The target was a cytochrome c oxidase subunit from Ditrysia, the group containing most moths and butterflies, and the sequence used may represent only one domain. Its binding site was a largely helical surface mixing charged and hydrophobic side chains. The binder was an antibody Fv. All structures and outcomes described here came from computation, not from experiment.

Target: MPEMIKSPADIKTAPFDPRFPNQNQTRYCYSSYLDFHRCQKVRGEKYEPCYYFQRCFKSLCPNEWVEKWDSQRAEGTFAGRI

Starting Fv: VH: EVQLVESGGGLVQPGGSLRLSCAASGFTFSSYIMNWVRQAPGKGLEWVANIFKYGGLTYYVDSVRGRFTISRDNAKNSLYLQMNSLRAEDTAVYYCARQSLFPGEIPDDPDYYWGQGTLVTVSS VL: DIQMTQSPSTLSASVGDRVTITCRASQSIGDWLAWYQQKPRKAPKLLIYKASNLQSGVPSRFSGSGSGTEFTLTISSLQPDDFATYYCQQDGSITLTFGGGTKVEIK

Predicted structure:
């Protein structure tokens, strides 16, 4: 464990921790986000069934979470396995 | 060890109903697309229906639409096929088949795994 | 729907023969094609996935090739255990479609 947190800026509470899903709705949100991106990687962007997963996460996930995860993927810092 | 065990087949008169079950074990059932595939005696394989992992997306071959309903219960690791308004042409061995959602990405996880089948006979 | 045309429907061969079975898709399916072997009163057994990948535990005399619309299954030297019916299957679309089957019989 790194050094104890020394300032308020070092304390971050994420609205969702993908390593520790705590609720069925939150777990479905995150799982369907992963499934969408993995599906596109494996099948390509034109494979229609991938977009079922997109509809799932858009209906289950707060927009702010999706925007954050999209940014993390673009930067290479996203924690989920895709 | 992966197992898929179909049950519920039997003899039924035309116009009757039958409910097939497929019990799954040895894998995370909720992570897979599940299929029913049938084979009439002496004939080839015919895909019947599928259901995606969350249960909200289903597809059917045209000859069974409106008569058959595929469903799954992820808590019970079970797949179902409700068959109504049965016809002689529905006589077949019915297989349940597990389909990998992301083929080739998990080592030693075959893209398709099949049960042993259950015989449905529709006859007067 | 994607139609799969499999040929020949029946093939007579002897032990040691090289056997080739073909499938043609009505539209491109990339490499999303599987090959199965089926013996009487048994479930189909997966041989080849993604057109050319040999499934674990399948003898190396089996091979697959092709992409797009034309695919082949080859048995380099037919063995007694290989007399069976073979099916191709596409999953490049939402639904699955099988070829009509090829019965490989002893000559």
């Amino acid at each position: 464990m790194p050094e104890m947190i020394k300032s308020p800026a070092d304390i971050k509470t994420a609205p969702f921790d993908p390593r520790f899903p705590n609720q069925n709705q939150t777990r479905y949100c995150y799982s369907s986000y992963l499934d969408f991106h993995r599906c596109q990687k494996v099948r390509g962007e034109k494979y229609e069934p991938c977009y079922y997963f997109q509809r799932c996460f858009k209906s289950l996930c707060p927009n702010e979470w999706v925007e954050k995860w999209d940014s993390q993927r673009a930067e290479g810092t996203f924690a989920g396995r895709i | 060890e992966v197992q898929l065990v179909e049950s519920g087949g039997g003899l039924v008169q035309p116009g009757g109903s039958l409910r097939l079950s497929c019990a799954a074990s040895g894998f995370t059932f909720s992570s897979y697309i599940m299929n029913w595939v049938r084979q009439a005696p002496g004939k080839g394989l015919e895909w019947v229906a599928n259901i995606f992992k969350y249960g909200g997306l289903t597809y059917y071959v045209d000859s069974v639409r409106g008569r058959f309903t595929i469903s799954r219960d992820n808590a019970k690791n079970s797949l179902y096929l409700q068959m109504n308004s049965l016809r002689a042409e529905d006589t077949a061995v019915y297989y349940c088949a597990r389909q990998s959602l992301f083929p080739g990405e998990i080592p030693d996880d075959p893209d398709y795994y099949w049960g042993q089948g259950t015989l449905v006979t529709v006859s007067s | 729907d994607i139609q799969m045309t499999q040929s020949p429907s029946t093939l007579s061969a002897s032990v040691g023969d090289r056997v080739t079975i073909t499938c043609r898709a009505s539209q491109s399916i990339g490499d999303w094609l599987a090959w199965y072997q089926q013996k009487p009163r048994k479930a189909p057994k997966l041989l080849i996935y993604k057109a050319s990948n040999l499934q674990s535990g399948v003898p190396s005399r089996f091979s697959g090739s092709g992409s797009g619309t034309e695919f082949t299954l080859t048995i380099s030297s037919l063995q007694p255990d290989d007399f069976a019916t073979y099916y191709c299957q596409q999953d490049g679309s939402i639904t699955l479609t099988f070829g009509g089957g090829t019965k490989v019989e002893i000559k």

Residues are numbered sequentially along each chain, not by an antibody scheme, and binder residues are labelled heavy or light. In the starting model, CDR-H2 lay against target S31, S32, D35, P49, Y52 and F53. CDR-H3 covered target D35, R38, C39, V42 and F53, while the light chain reached target V42, R43 and P49. Each variant was built from, and compared with, the best design so far, called the parent.

## Heavy 53 and 57

Predicted affinity fell sharply with heavy K53→D / L57→F. In the parent, heavy K53 formed a salt bridge with target D35, and heavy L57 rested on target Y52. The variant could not be placed reliably. An aspartate facing D35 would turn attraction into repulsion, a plausible cause, although the bulkier phenylalanine may also have contributed.

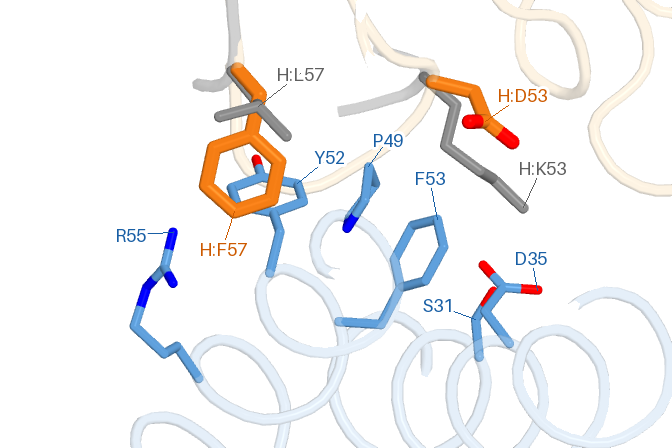
Heavy K53→D / L57→F laid onto the parent's pose near target D35 and Y52, with old side chains gray, new ones orange and target residues blue. Dashes in these pictures mark polar contacts in a single prediction; some don't hold up in repeat predictions, and the text doesn't count them.

## Heavy 54 and light 32

The variant heavy Y54→L / light W32→Y ranked far worse. Heavy Y54 had lain among target Y28, S32, Y52 and F53, hydrogen bonding to S31 and D35, while light W32 had covered target V42 and R43. No dependable pose emerged. Leucine cannot make those side-chain hydrogen bonds, and tyrosine offers less surface than tryptophan, so either mutation could have been costly.

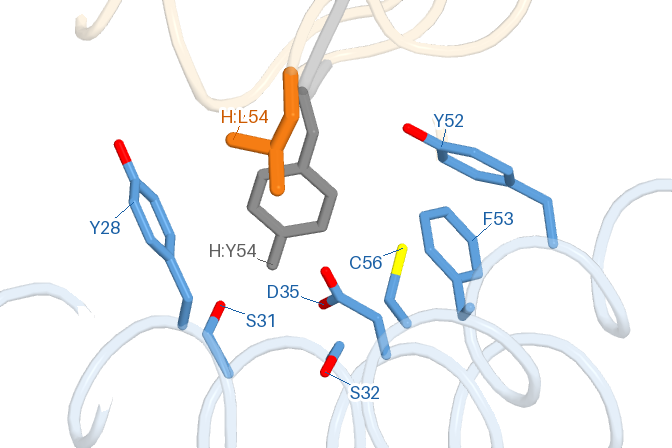
Heavy Y54→L laid onto the parent's pose, among target S31, S32, D35, Y52 and F53.

## Heavy 102 and light 94

Heavy F102→L / light I94→W underperformed in silico. The leucine in CDR-H3 kept contact with target D35, R38 and C39 but no longer reached V42. The tryptophan in CDR-L3 extended beyond target P49 to E48 and Y52. The binder shifted, gaining contacts elsewhere but losing the salt bridge from heavy E105 to target R38. A larger side chain evidently did not guarantee a better overall fit.

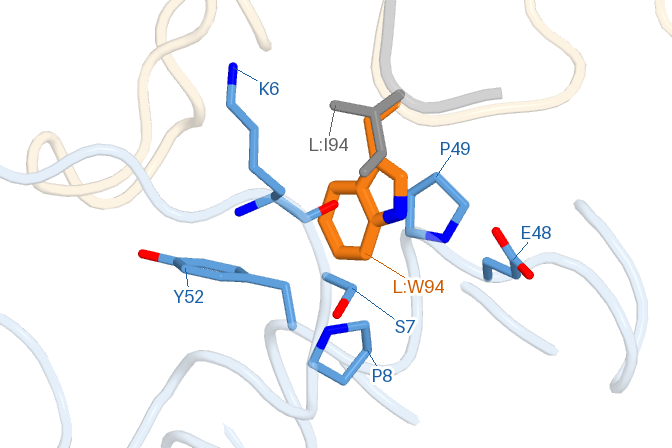
Light I94→W beside target E48, P49 and Y52, with the parent laid onto the new pose.

## Heavy 54 and light 91

With heavy Y54→F / light D91→E, the design was expected to be a weaker binder. Lacking the hydroxyl, heavy F54 lost the hydrogen bonds to target S31 and D35 and touched only Y28. Light E91 retained a backbone hydrogen bond to target R43 but not the salt bridge, and the pose moved. Both mutations looked conservative, yet each gave up a polar interaction.

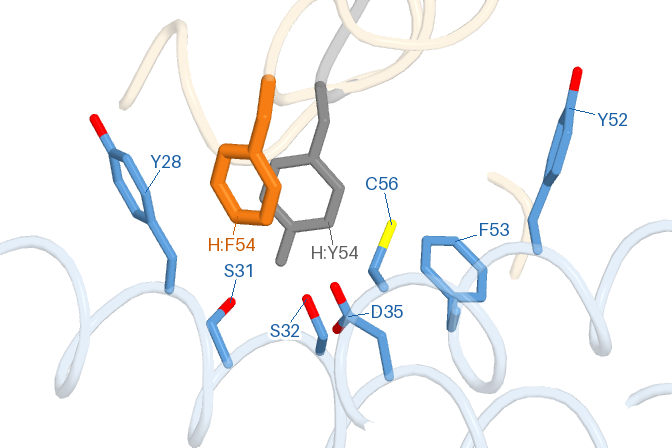
Heavy Y54→F near target Y28, S31 and D35.

## Heavy 102 and light 93

Predicted affinity rose with heavy F102→Y / light S93→R. The tyrosine preserved the packing against target R38, C39 and V42 and added hydrogen bonds to the side chain and backbone of D35. Light R93, like the serine, only grazed target Y47. Meanwhile, heavy S100 and L101 gained backbone hydrogen bonds to target R43, which lost its salt bridge with light D91. The gain could not be assigned to either mutation, and both passed into the new parent.

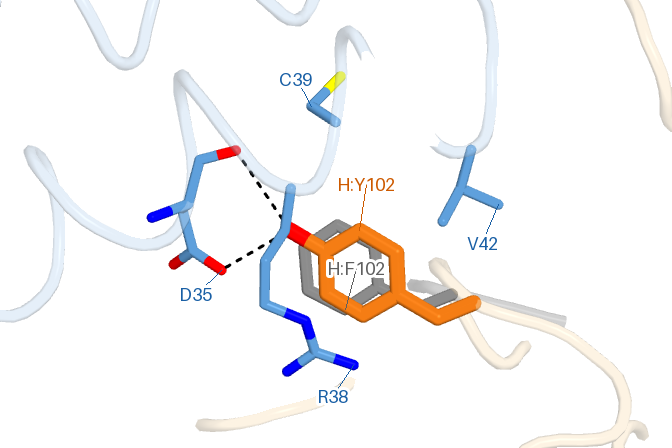
Heavy F102→Y with target D35, R38, C39 and V42.

## Heavy 52 and 57

The CDR-H2 variant heavy F52→Y / L57→P ranked better. Heavy Y52 stayed against target P49 and gained a hydrogen bond to Y47. Proline kept the leucine's contacts with target P49 and Y52, and its ring may have stiffened the loop. The improvement came despite heavy Y54 losing contact with target Y52, and heavy S100 and L101 losing their bonds to R43. This pair was carried forward.

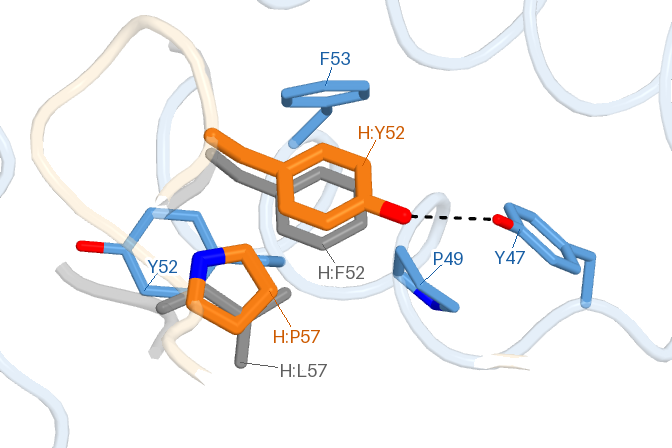
Heavy F52→Y / L57→P near target Y47, P49 and Y52, with the parent laid onto the new pose.

## Light 94

Light I94→P was predicted to boost binding. Isoleucine had touched target E48 and P49, whereas proline settled against Y47 and P49. Heavy Y59 now hydrogen bonded to target E48, and heavy Y54 reached C56. The compact ring probably suited this patch and may have left room for the heavy chain to approach E48. This variant became the parent.

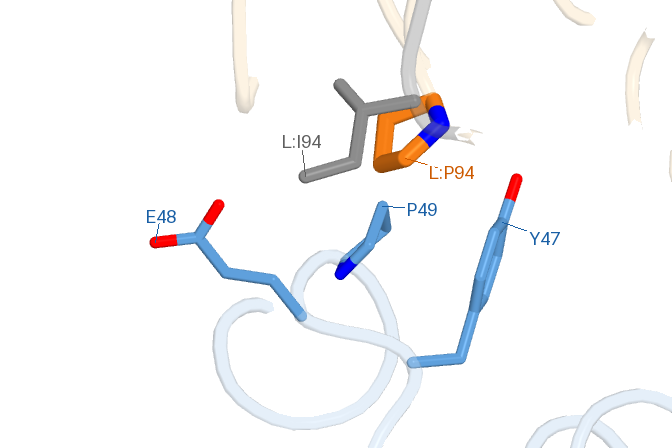
Light I94→P with target Y47, E48 and P49.

## Light 92

Light G92→L left predicted affinity essentially unchanged. Like glycine, the leucine merely brushed target R43 and Y47, so its hydrophobic surface went largely unused. Small contact changes elsewhere brought no net benefit, and the parent was retained.

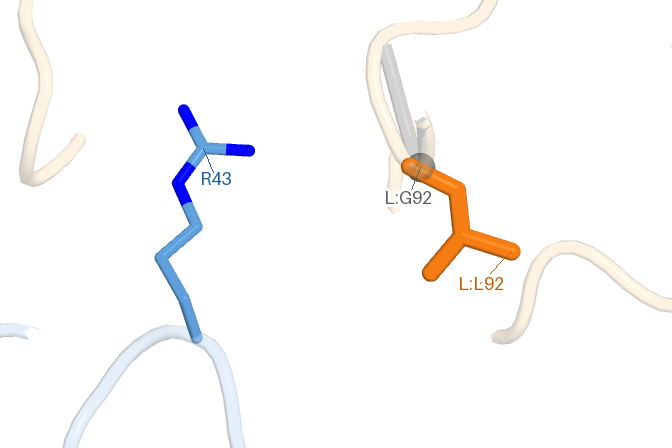
Light G92→L near target R43.

## Heavy 54

On its own, heavy Y54→W ranked worse. The parent's tyrosine hydrogen bonded to the side chains of target S31 and D35 and the backbone of S31 and S32, while packing against S32, D35, F53 and C56. Tryptophan lay against S31, S32 and F53 but made none of those bonds. An aromatic ring was apparently not enough without a correctly placed hydroxyl.

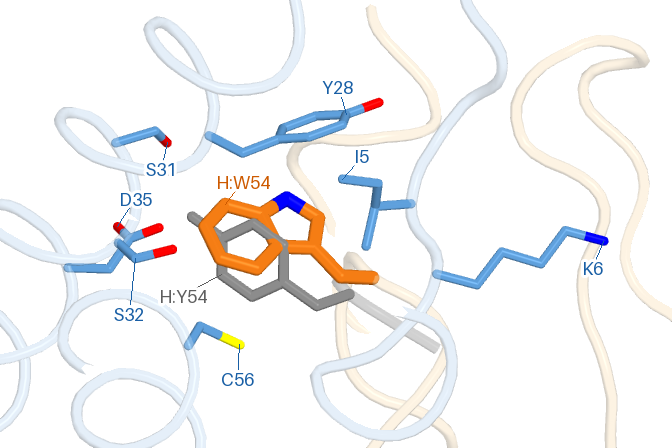
Heavy Y54→W near target S31, S32, D35 and C56, with the parent laid onto the new pose.

## Heavy 52 and 56

Heavy Y52→K / G56→V was expected to be a much weaker binder. Heavy Y52 had bonded to target Y47 and covered P49, while heavy G56 only skimmed target Y52. The variant had no trustworthy pose. A flexible, charged lysine would be a poor substitute for a ring against proline, though the valine's share of the loss was unknown.

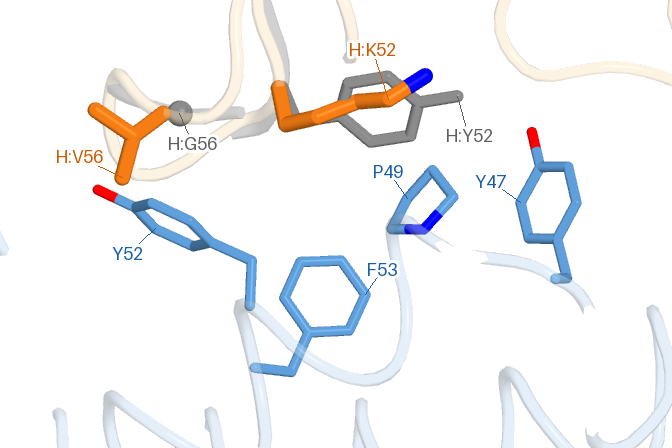
Heavy Y52→K / G56→V laid onto the parent's pose, near target Y47, P49 and Y52.

## Heavy 54 and 56

Predicted affinity fell with heavy Y54→I / G56→M. Isoleucine retained only the contact with target C56, giving up the hydrogen bonds around S31, S32 and D35. Methionine leaned on target Y52, and heavy K53 gained contact with F53, but this added packing apparently could not replace the polar network.

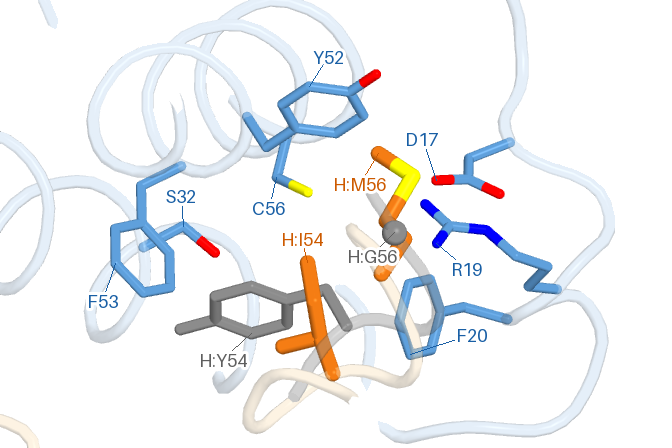
Heavy Y54→I / G56→M near target S32, Y52, F53 and C56.

## Heavy 53 and 101

Heavy K53→R / L101→F underperformed badly in silico. Arginine kept the salt bridge to target D35 but came close to the like-charged R19. Heavy F101 added target C39 to the existing F53 contact. The binder moved, and heavy Y54 left its hydrogen bonds with S31 and S32 to lie against target D17 and R19. Either larger side chain might have displaced it, and preserving the charge did not protect the variant.

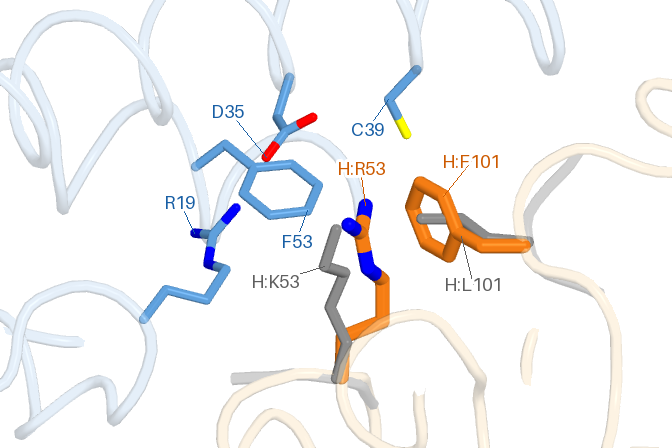
Heavy K53→R / L101→F with target R19, D35, C39 and F53, the parent laid onto the new pose.

## Heavy 53 and 56

Heavy K53→E / G56→N was predicted to diminish binding severely. Glutamate lost the salt bridge to target D35 and scarcely reached F53, while asparagine rested on target Y52. The pose shifted, again taking heavy Y54 from S31 and S32 toward D17 and R19. Charge reversal opposite D35 was the likelier cause, although it was not tested alone.

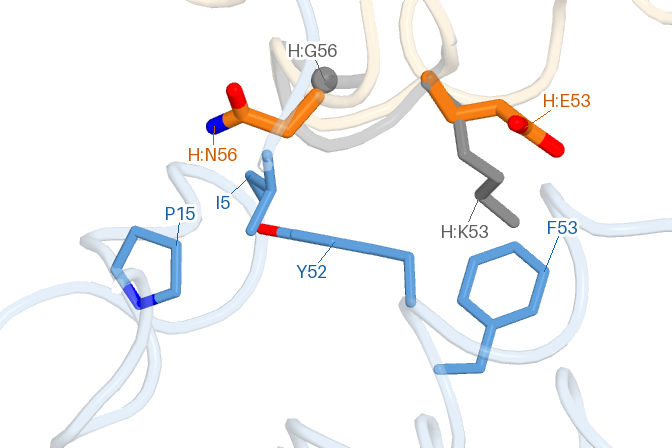
Heavy K53→E / G56→N near target Y52 and F53, with the parent laid onto the new pose.

## Heavy 53 and 54

A large drop in predicted affinity followed heavy K53→G / Y54→N. Glycine made no lasting contact with the target, and asparagine touched only target Y52. Although polar, asparagine was presumably too short to reach the tyrosine's partners. Together the mutations removed CDR-H2's hold on target D35.

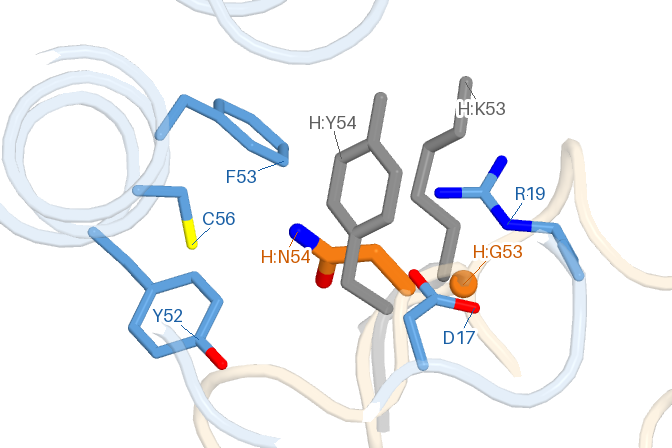
Heavy K53→G / Y54→N near target Y52, F53 and C56, with the parent laid onto the new pose.

## Heavy 56

Heavy G56→I ranked about level with the parent and was not kept. Isoleucine made fuller contact with target Y52, to no evident advantage. The position could therefore accept a branched side chain, suggesting that the earlier losses involving heavy G56 owed more to the accompanying mutations.

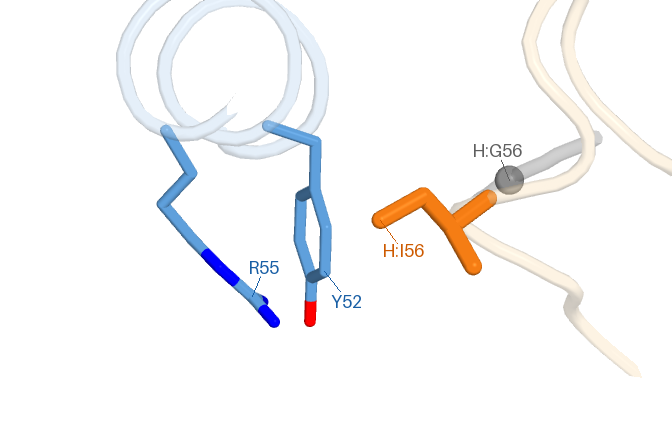
Heavy G56→I with target Y52 and R55.

## Heavy 57 and 105

The variant heavy P57→D / E105→F ranked far worse. Aspartate gained a salt bridge to target R55 but lost contact with P49. Phenylalanine replaced the glutamate's salt bridges to target R38 and R81 with packing against those residues and I82. In the shifted pose, heavy Y52 lost target Y47 and P49, and heavy Y54 lost its bond to the S31 backbone. The new ion pair apparently fell well short of offsetting these losses.

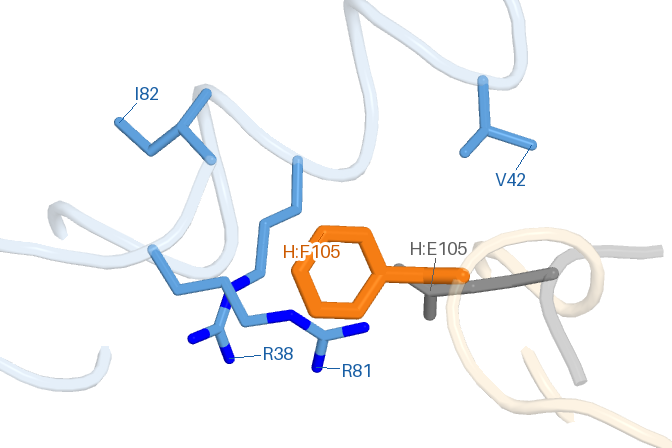
Heavy E105→F with target R38, R81 and I82, the parent laid onto the new pose.

## Heavy 102

The reversion heavy Y102→F made little difference to predicted affinity, and the parent stood. Phenylalanine gave up the hydrogen bonds to target D35 but packed against R38, C39 and V42. The hydroxyl thus seemed dispensable in this background, which cautioned against crediting it for the earlier gain from heavy F102→Y / light S93→R.

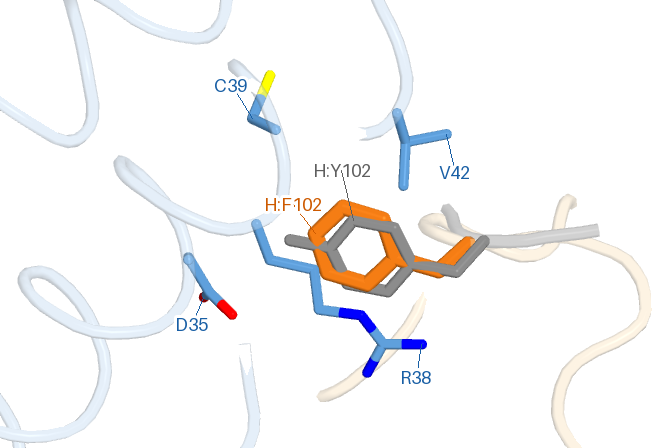
Heavy Y102→F with target D35, R38, C39 and V42.

## The resulting design and the target's preferences

The best design carried heavy F52→Y / L57→P / F102→Y and light S93→R / I94→P. It ranked far better than the start, and its interface was modelled with confidence.

Final Fv: VH: EVQLVESGGGLVQPGGSLRLSCAASGFTFSSYIMNWVRQAPGKGLEWVANIYKYGGPTYYVDSVRGRFTISRDNAKNSLYLQMNSLRAEDTAVYYCARQSLYPGEIPDDPDYYWGQGTLVTVSS VL: DIQMTQSPSTLSASVGDRVTITCRASQSIGDWLAWYQQKPRKAPKLLIYKASNLQSGVPSRFSGSGSGTEFTLTISSLQPDDFATYYCQQDGRPTLTFGGGTKVEIK

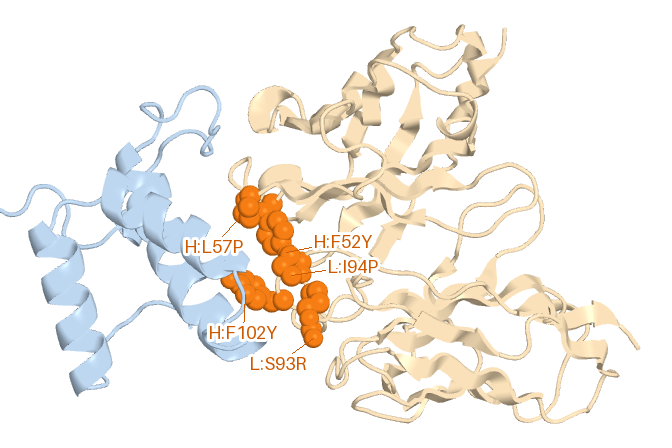
The final complex, with the target pale blue, the binder pale orange and side chains that differ from the start shown as orange spheres.

The predictions favored tyrosine at heavy 54, with its hydroxyl among target S31, S32 and D35 and its ring against F53 and C56. They also favored complementary charges: lysine at heavy 53 opposite target D35, and glutamate at heavy 105 opposite R38 and R81, although neither was mutated alone.

Around target Y47, P49 and Y52, rings fared best: tyrosine at heavy 52 and proline at heavy 57 and light 94, with heavy Y59 bonding to E48. The patch at target R38, C39 and V42 accepted either phenylalanine or tyrosine at heavy 102. Heavy L101 on target F53, light W32 on V42 and R43, and the backbone of light D91 at R43 completed the interface.

The predictions argued against replacing heavy Y54, placing an acid opposite target D35, or putting charges at heavy 52 or 57. Extra hydrophobic bulk at heavy 56 or light 92 brought no benefit, and new contacts did not pay when the pose shifted at the expense of established hydrogen bonds and salt bridges.